Design review of a minibinder against the But2 C-terminal domain

The target is the ubiquitin 3 binding protein But2 C-terminal domain-containing protein from Sordariomycetidae, possibly one domain of it: MQFTTIVLSVLSAAAAVSAAPAQQQKRACEVKYPNALGFPINFHISKDATSNVPNDISFTIPANARGPCSLVYQFPVGTPITTTGNPALNIKALDGPATGSIVGTATFVADGQLHTINSFACRTTMGFELSIAGEAGSVNFSEVQGTGLWMTYNC

The starting design is a 66-residue minibinder: QFEFSESEFREIMRQFARQYRRHKERNGSGISFREFLKQRNEEFFRYLMSNPKYRKRLLLFMKAVQ

The site combines target strands, which carry I41, N42, V53, D56, S58 and E129, with loops that carry A36, F39, P40, P54, L94 and D95. The binder's first helix lies across it, offering nonpolar side chains to A36 and arginines to the acidic D56, D95 and E129. The end of its second helix and the start of its third meet target P40 and N42. All structures and binding outcomes here come from computer prediction, and none has been measured experimentally.

The first variant, R40A, has much weaker predicted binding than the starting design. Binder R40, in the second helix, forms a backbone-to-backbone hydrogen bond with target N42, and with alanine there the model cannot place the binder reliably. Alanine has the same backbone groups, so that bond alone does not explain the loss.

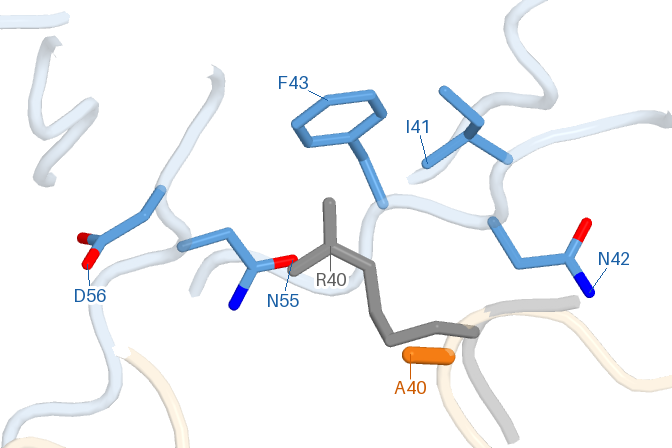
R40A beside target I41, N42, F43, N55 and D56, with the old side chain gray, the new one orange and target residues blue. Each close-up shows one of several predicted models, with close polar atoms joined by dashes; only those that persist from model to model count as bonds in the text.

With E43R, predicted binding is weaker. Binder E43, in the third helix, rests against target P40, whereas the arginine variant has no dependable placement. The longer, positive side chain may fit poorly by this nonpolar loop.

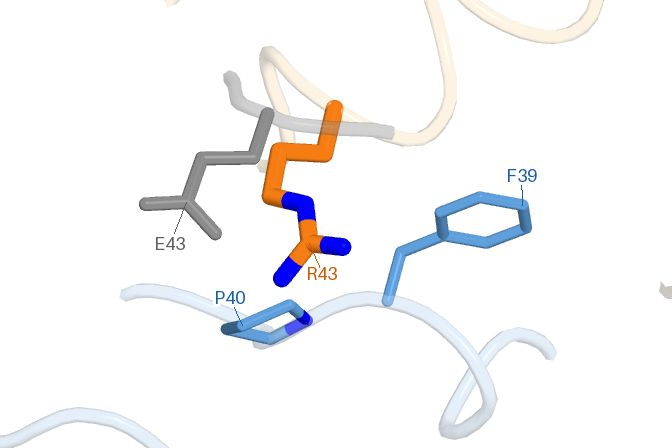
E43R near target F39 and P40.

Making F16Y and E43G together strengthens predicted binding. In the first helix, F16 packs against target A36, while Y16 only grazes N35, A36 and I41. G43 gives up target P40 and brushes F39. Binder N41 also moves its hydrogen bond from the backbone of target P40 to that of A36. The loop contacts may settle more comfortably, but neither change can be credited alone. This variant becomes the current lead.

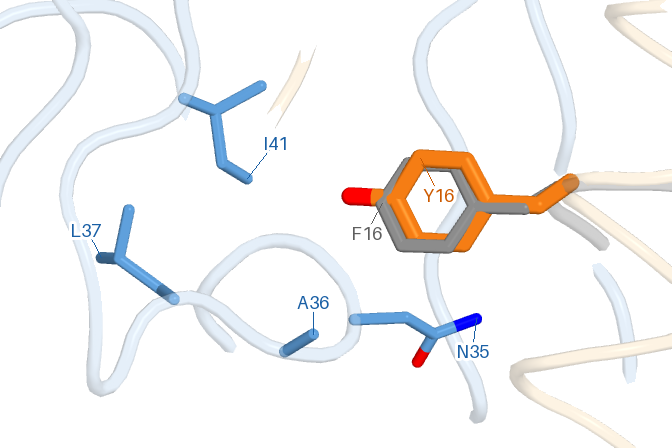
F16Y with target N35, A36, L37 and I41.

R40S makes predicted binding much weaker. In the current lead, the arginine lies against target I41 and N55 and adds a hydrogen bond to the N42 backbone. Serine keeps only the backbone-to-backbone bond. The binder shifts, and its first helix loses contacts with target N52, L94 and D95, which suggests that the long side chain helps position the whole binder.

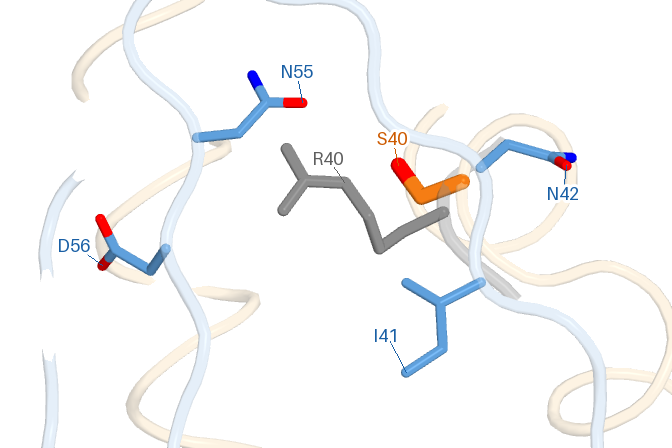
R40S with target I41, N42, N55 and D56.

Predicted binding is also much weaker with N41D. Binder N41, in the loop after the second helix, hydrogen-bonds to the backbone of target A36, and the aspartate variant finds no reliable position. A negative charge is probably costly among these nonpolar residues and backbone carbonyls.

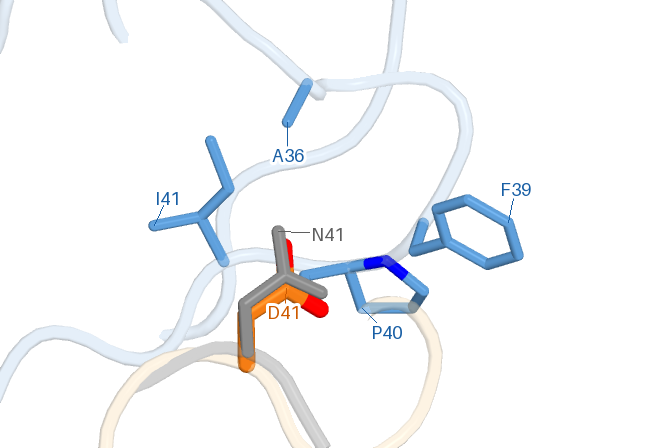
N41D laid onto the earlier design's pose, with target A36, F39, P40 and I41.

Combining F2V, E11D, R40L and N41D gives much weaker predicted binding. In the current lead, binder F2 touches target G38 and F39, E11 hydrogen-bonds to T125, and R40 and N41 hold the contacts just described. The variant's placement is too uncertain to read. N41D is damaging by itself, so little can be learned about the other changes.

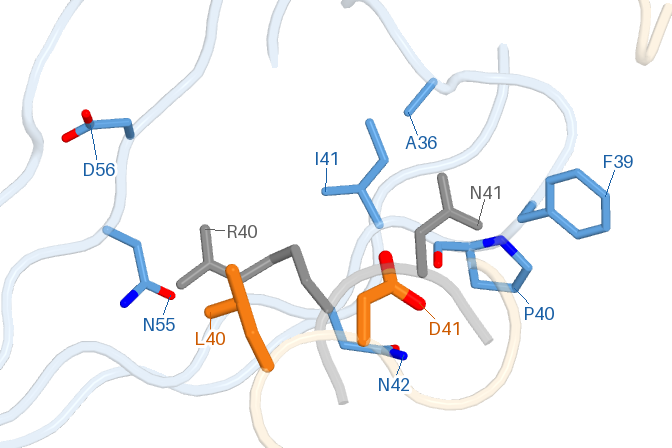
R40L and N41D with target A36, F39, P40, I41, N42, N55 and D56.

Y16L, R22W, R40M and G43V together weaken predicted binding greatly, leaving no trustworthy pose. Binder Y16 and G43 make only light contacts, but R22 lies against target D56 and L94 and forms salt bridges with D56 and E129. Tryptophan cannot supply that charge, and methionine lacks the hydrogen-bonding groups of the R40 side chain. Either could contribute, though the effects cannot be separated.

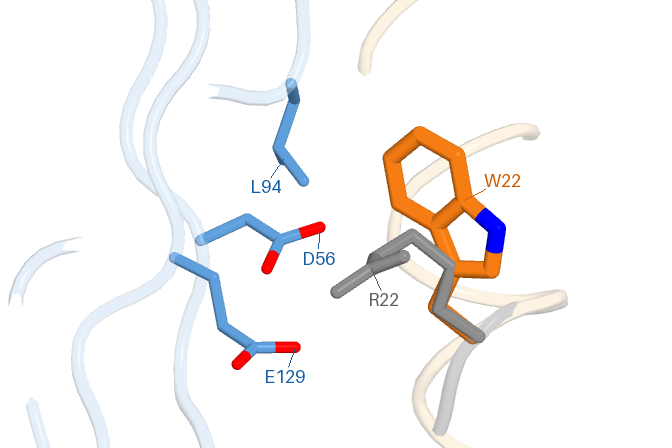
R22W laid onto the earlier design's pose, with target D56, L94 and E129.

N27A makes predicted binding much stronger. Binder N27, late in the first helix, hydrogen-bonds to the backbone of target N52. Alanine instead packs against target V53, and binder Q19 gains a hydrogen bond to S58. A small, helix-favoring side chain plausibly seats the helix better against the valine. This variant is now the current lead.

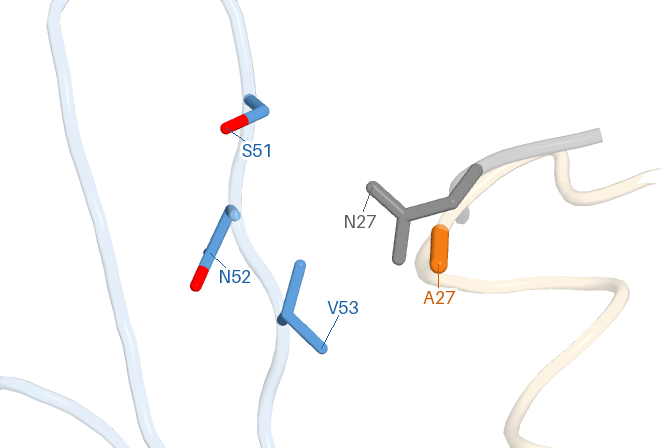
N27A with target S51, N52 and V53.

With Q15Y and R18Y, predicted binding is much weaker. In the first helix, Q15 sits against target S58 and R18 forms a salt bridge with D95. With tyrosines at both, the binder has no convincing placement. Added bulk, lost charge or both may be responsible.

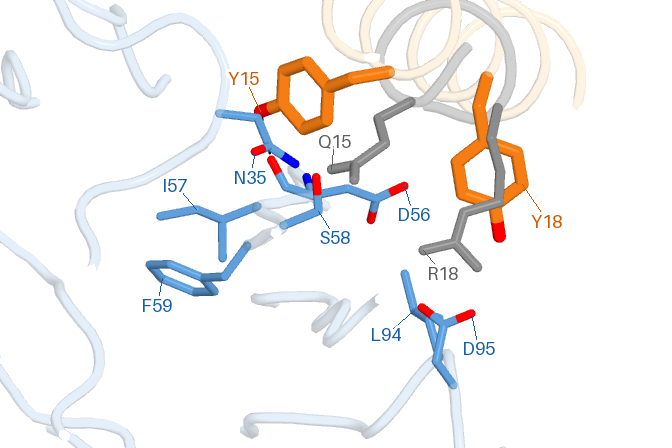
Q15Y and R18Y with target N35, D56, I57, S58, F59, L94 and D95.

Pairing R18G with A27K also leaves predicted binding much weaker. The salt bridge to target D95 and the packing on V53 disappear, and neither new residue keeps a lasting contact. Binder Q19 loses its bond to S58 and R22 its packing on D56. New contacts from binder R26 to target D56 and from R40 to target F43 evidently do not compensate. Glycine may loosen the helix and lysine may be too long beside V53, but neither is tested alone.

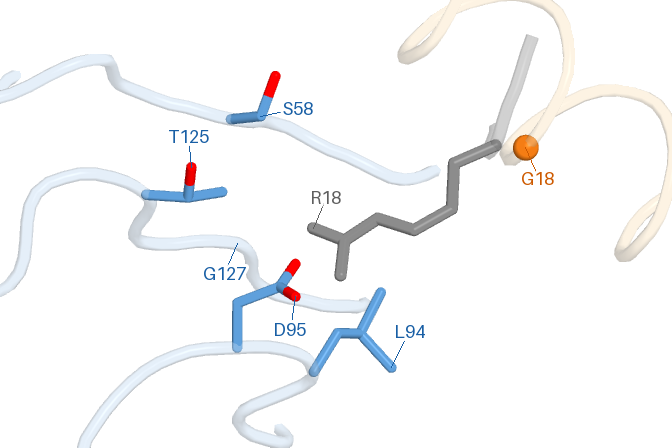
R18G with target S58, L94, D95, T125 and G127.

R26Q leaves predicted binding about the same. Binder R26, in the first helix, packs on target P54 and forms a salt bridge with E129, but sits near the positive K92. Glutamine keeps the packing, hydrogen-bonds to E129 and removes the repulsion. Binder Y16 gains a bond to the target N35 backbone, while A27 loses V53. The gains and losses appear to cancel, and the current lead stays.

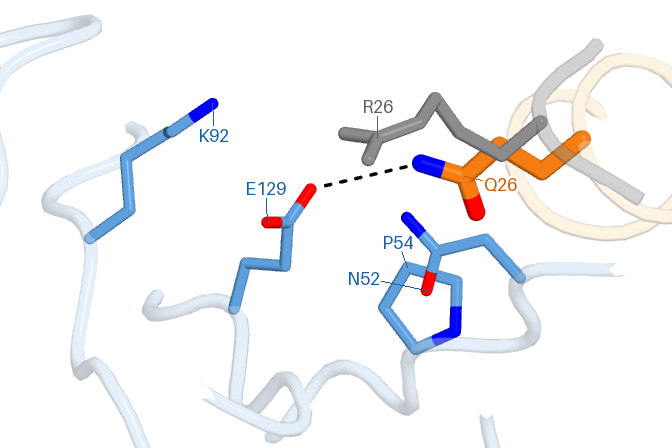
R26Q with target N52, P54, K92 and E129.

For R26D, predicted binding is much weaker, and the model cannot settle on a pose. Arginine and glutamine both reach target P54 and can donate a hydrogen bond to E129. Aspartate is shorter and would probably be repelled by that glutamate.

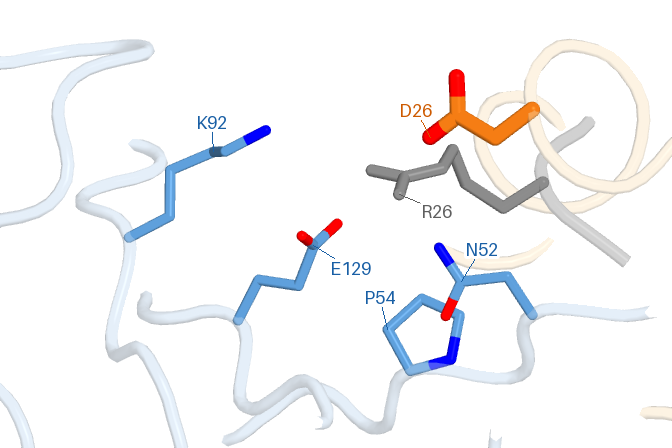
R26D with target N52, P54, K92 and E129.

N41P weakens predicted binding sharply. Proline trades the hydrogen bond to target A36 for packing on F39, and binder Y16 gains contacts with N35 and A36. These contacts do not explain so large a drop, though proline may force an awkward shape on the loop next to binder R40.

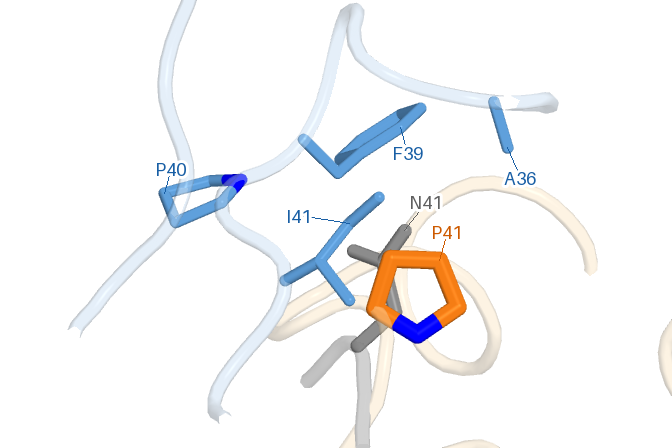
N41P with target A36, F39, P40 and I41.

R40A, now made on the current lead, again gives much weaker predicted binding and an unreliable placement. A methyl group cannot reproduce the arginine's packing on target I41 and N55 or its extra bond to N42, and the gains made elsewhere do not cover for it.

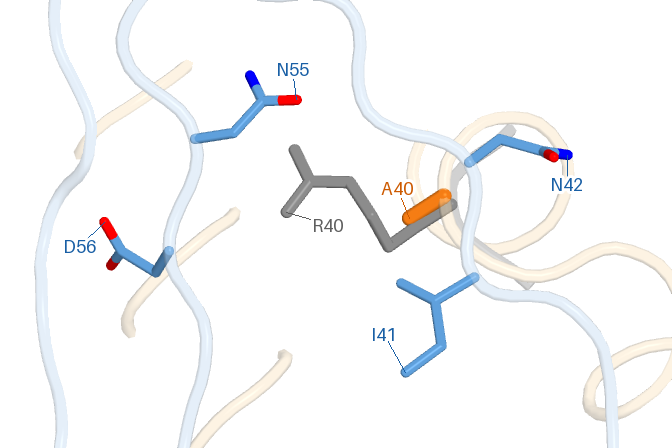
R40A with target I41, N42, N55 and D56.

With Y47M, predicted binding is essentially unchanged. Tyrosine and methionine both pack on target F39 from the third helix, and binder R14 picks up a hydrogen bond to T125. Nonpolar bulk seems sufficient here, with no need for a ring. The current lead keeps its tyrosine.

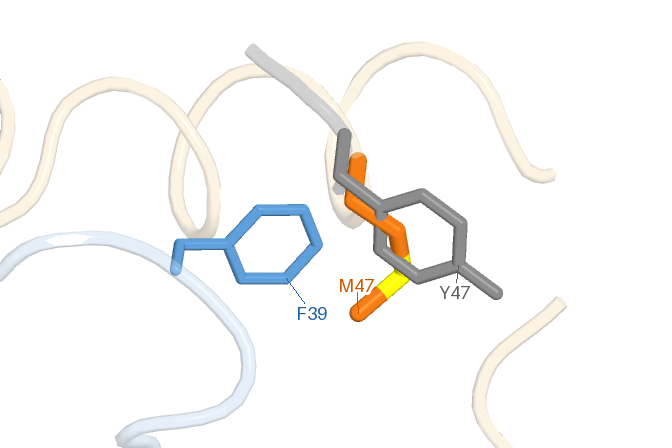
Y47M against target F39.

R40H results in much weaker predicted binding. Histidine retains the backbone pairing with target N42 but packs on H44 instead of I41 and N55, and the extra bond to N42 goes. Binder Q19 loses its bond to S58 and R22 its packing on D56 and L94, despite new contacts from R18 to L94 and Q19 to N55. As with serine, the backbone bond appears insufficient without arginine's reach.

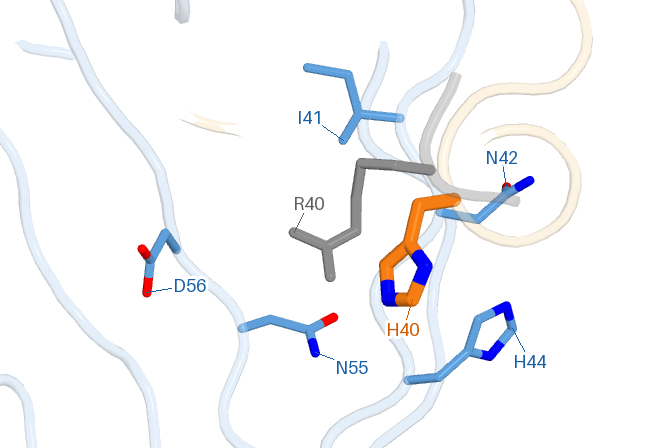
R40H with target I41, N42, H44, N55 and D56.

F2L, R26Q, N41V and E42P together give stronger predicted binding. Binder positions 2 and 42, which have no lasting contacts in the current lead, now brush target L37 and N42, respectively. Q26 again keeps P54 and hydrogen-bonds to E129. V41 exchanges the bond to A36 for packing on target I41, showing that this bond is dispensable in this setting. Binder F4 gains contact with L37, Q15 with T125, and Y16 with the N35 backbone. R26Q alone makes little difference, so the gain probably involves the other changes, perhaps through nonpolar packing or a stiffer start to the third helix. This variant becomes the current lead.

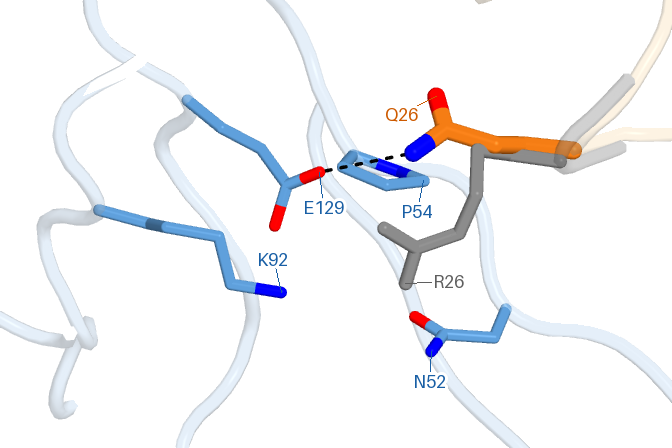
R26Q with target N52, P54, K92 and E129.

That lead is the best design overall, with a confidently modelled interface and much stronger predicted binding than the start. It carries F2L, F16Y, R26Q, N27A, N41V, E42P and E43G: QLEFSESEFREIMRQYARQYRRHKEQAGSGISFREFLKQRVPGFFRYLMSNPKYRKRLLLFMKAVQ

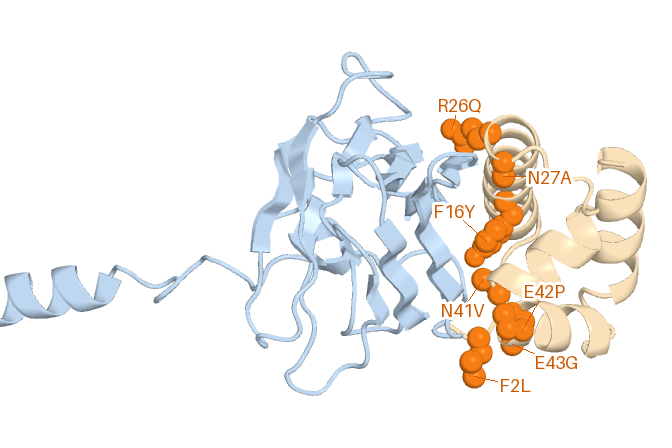
The whole final complex, with the target pale blue, the binder pale orange and the side chains that differ from the start as orange spheres.

The predictions favor a binder that keeps arginine at position 40, lying against target I41 and N55 and bonding to the N42 backbone. Every variant that replaces it fares far worse. Along the first helix, they favor alanine at 27 against target V53 and a long hydrogen-bond donor, arginine or glutamine, at 26 toward E129. The best design also keeps R18 and R22 facing target D95, D56 and E129, and Q15 and Q19 by S58, although none of these binder residues is tested alone.

The target's loop around L37 and F39 appears to suit nonpolar partners, supplied by binder F4, F44 and Y47, with methionine tolerated at 47. Tyrosine at 16, valine at 41 and glycine at 43 are supported only in combination with other changes. The predictions argue against aspartate at binder positions 26 and 41, proline at 41 and arginine at 43, and they counsel caution about giving up the first helix's salt bridges at 18 and 22.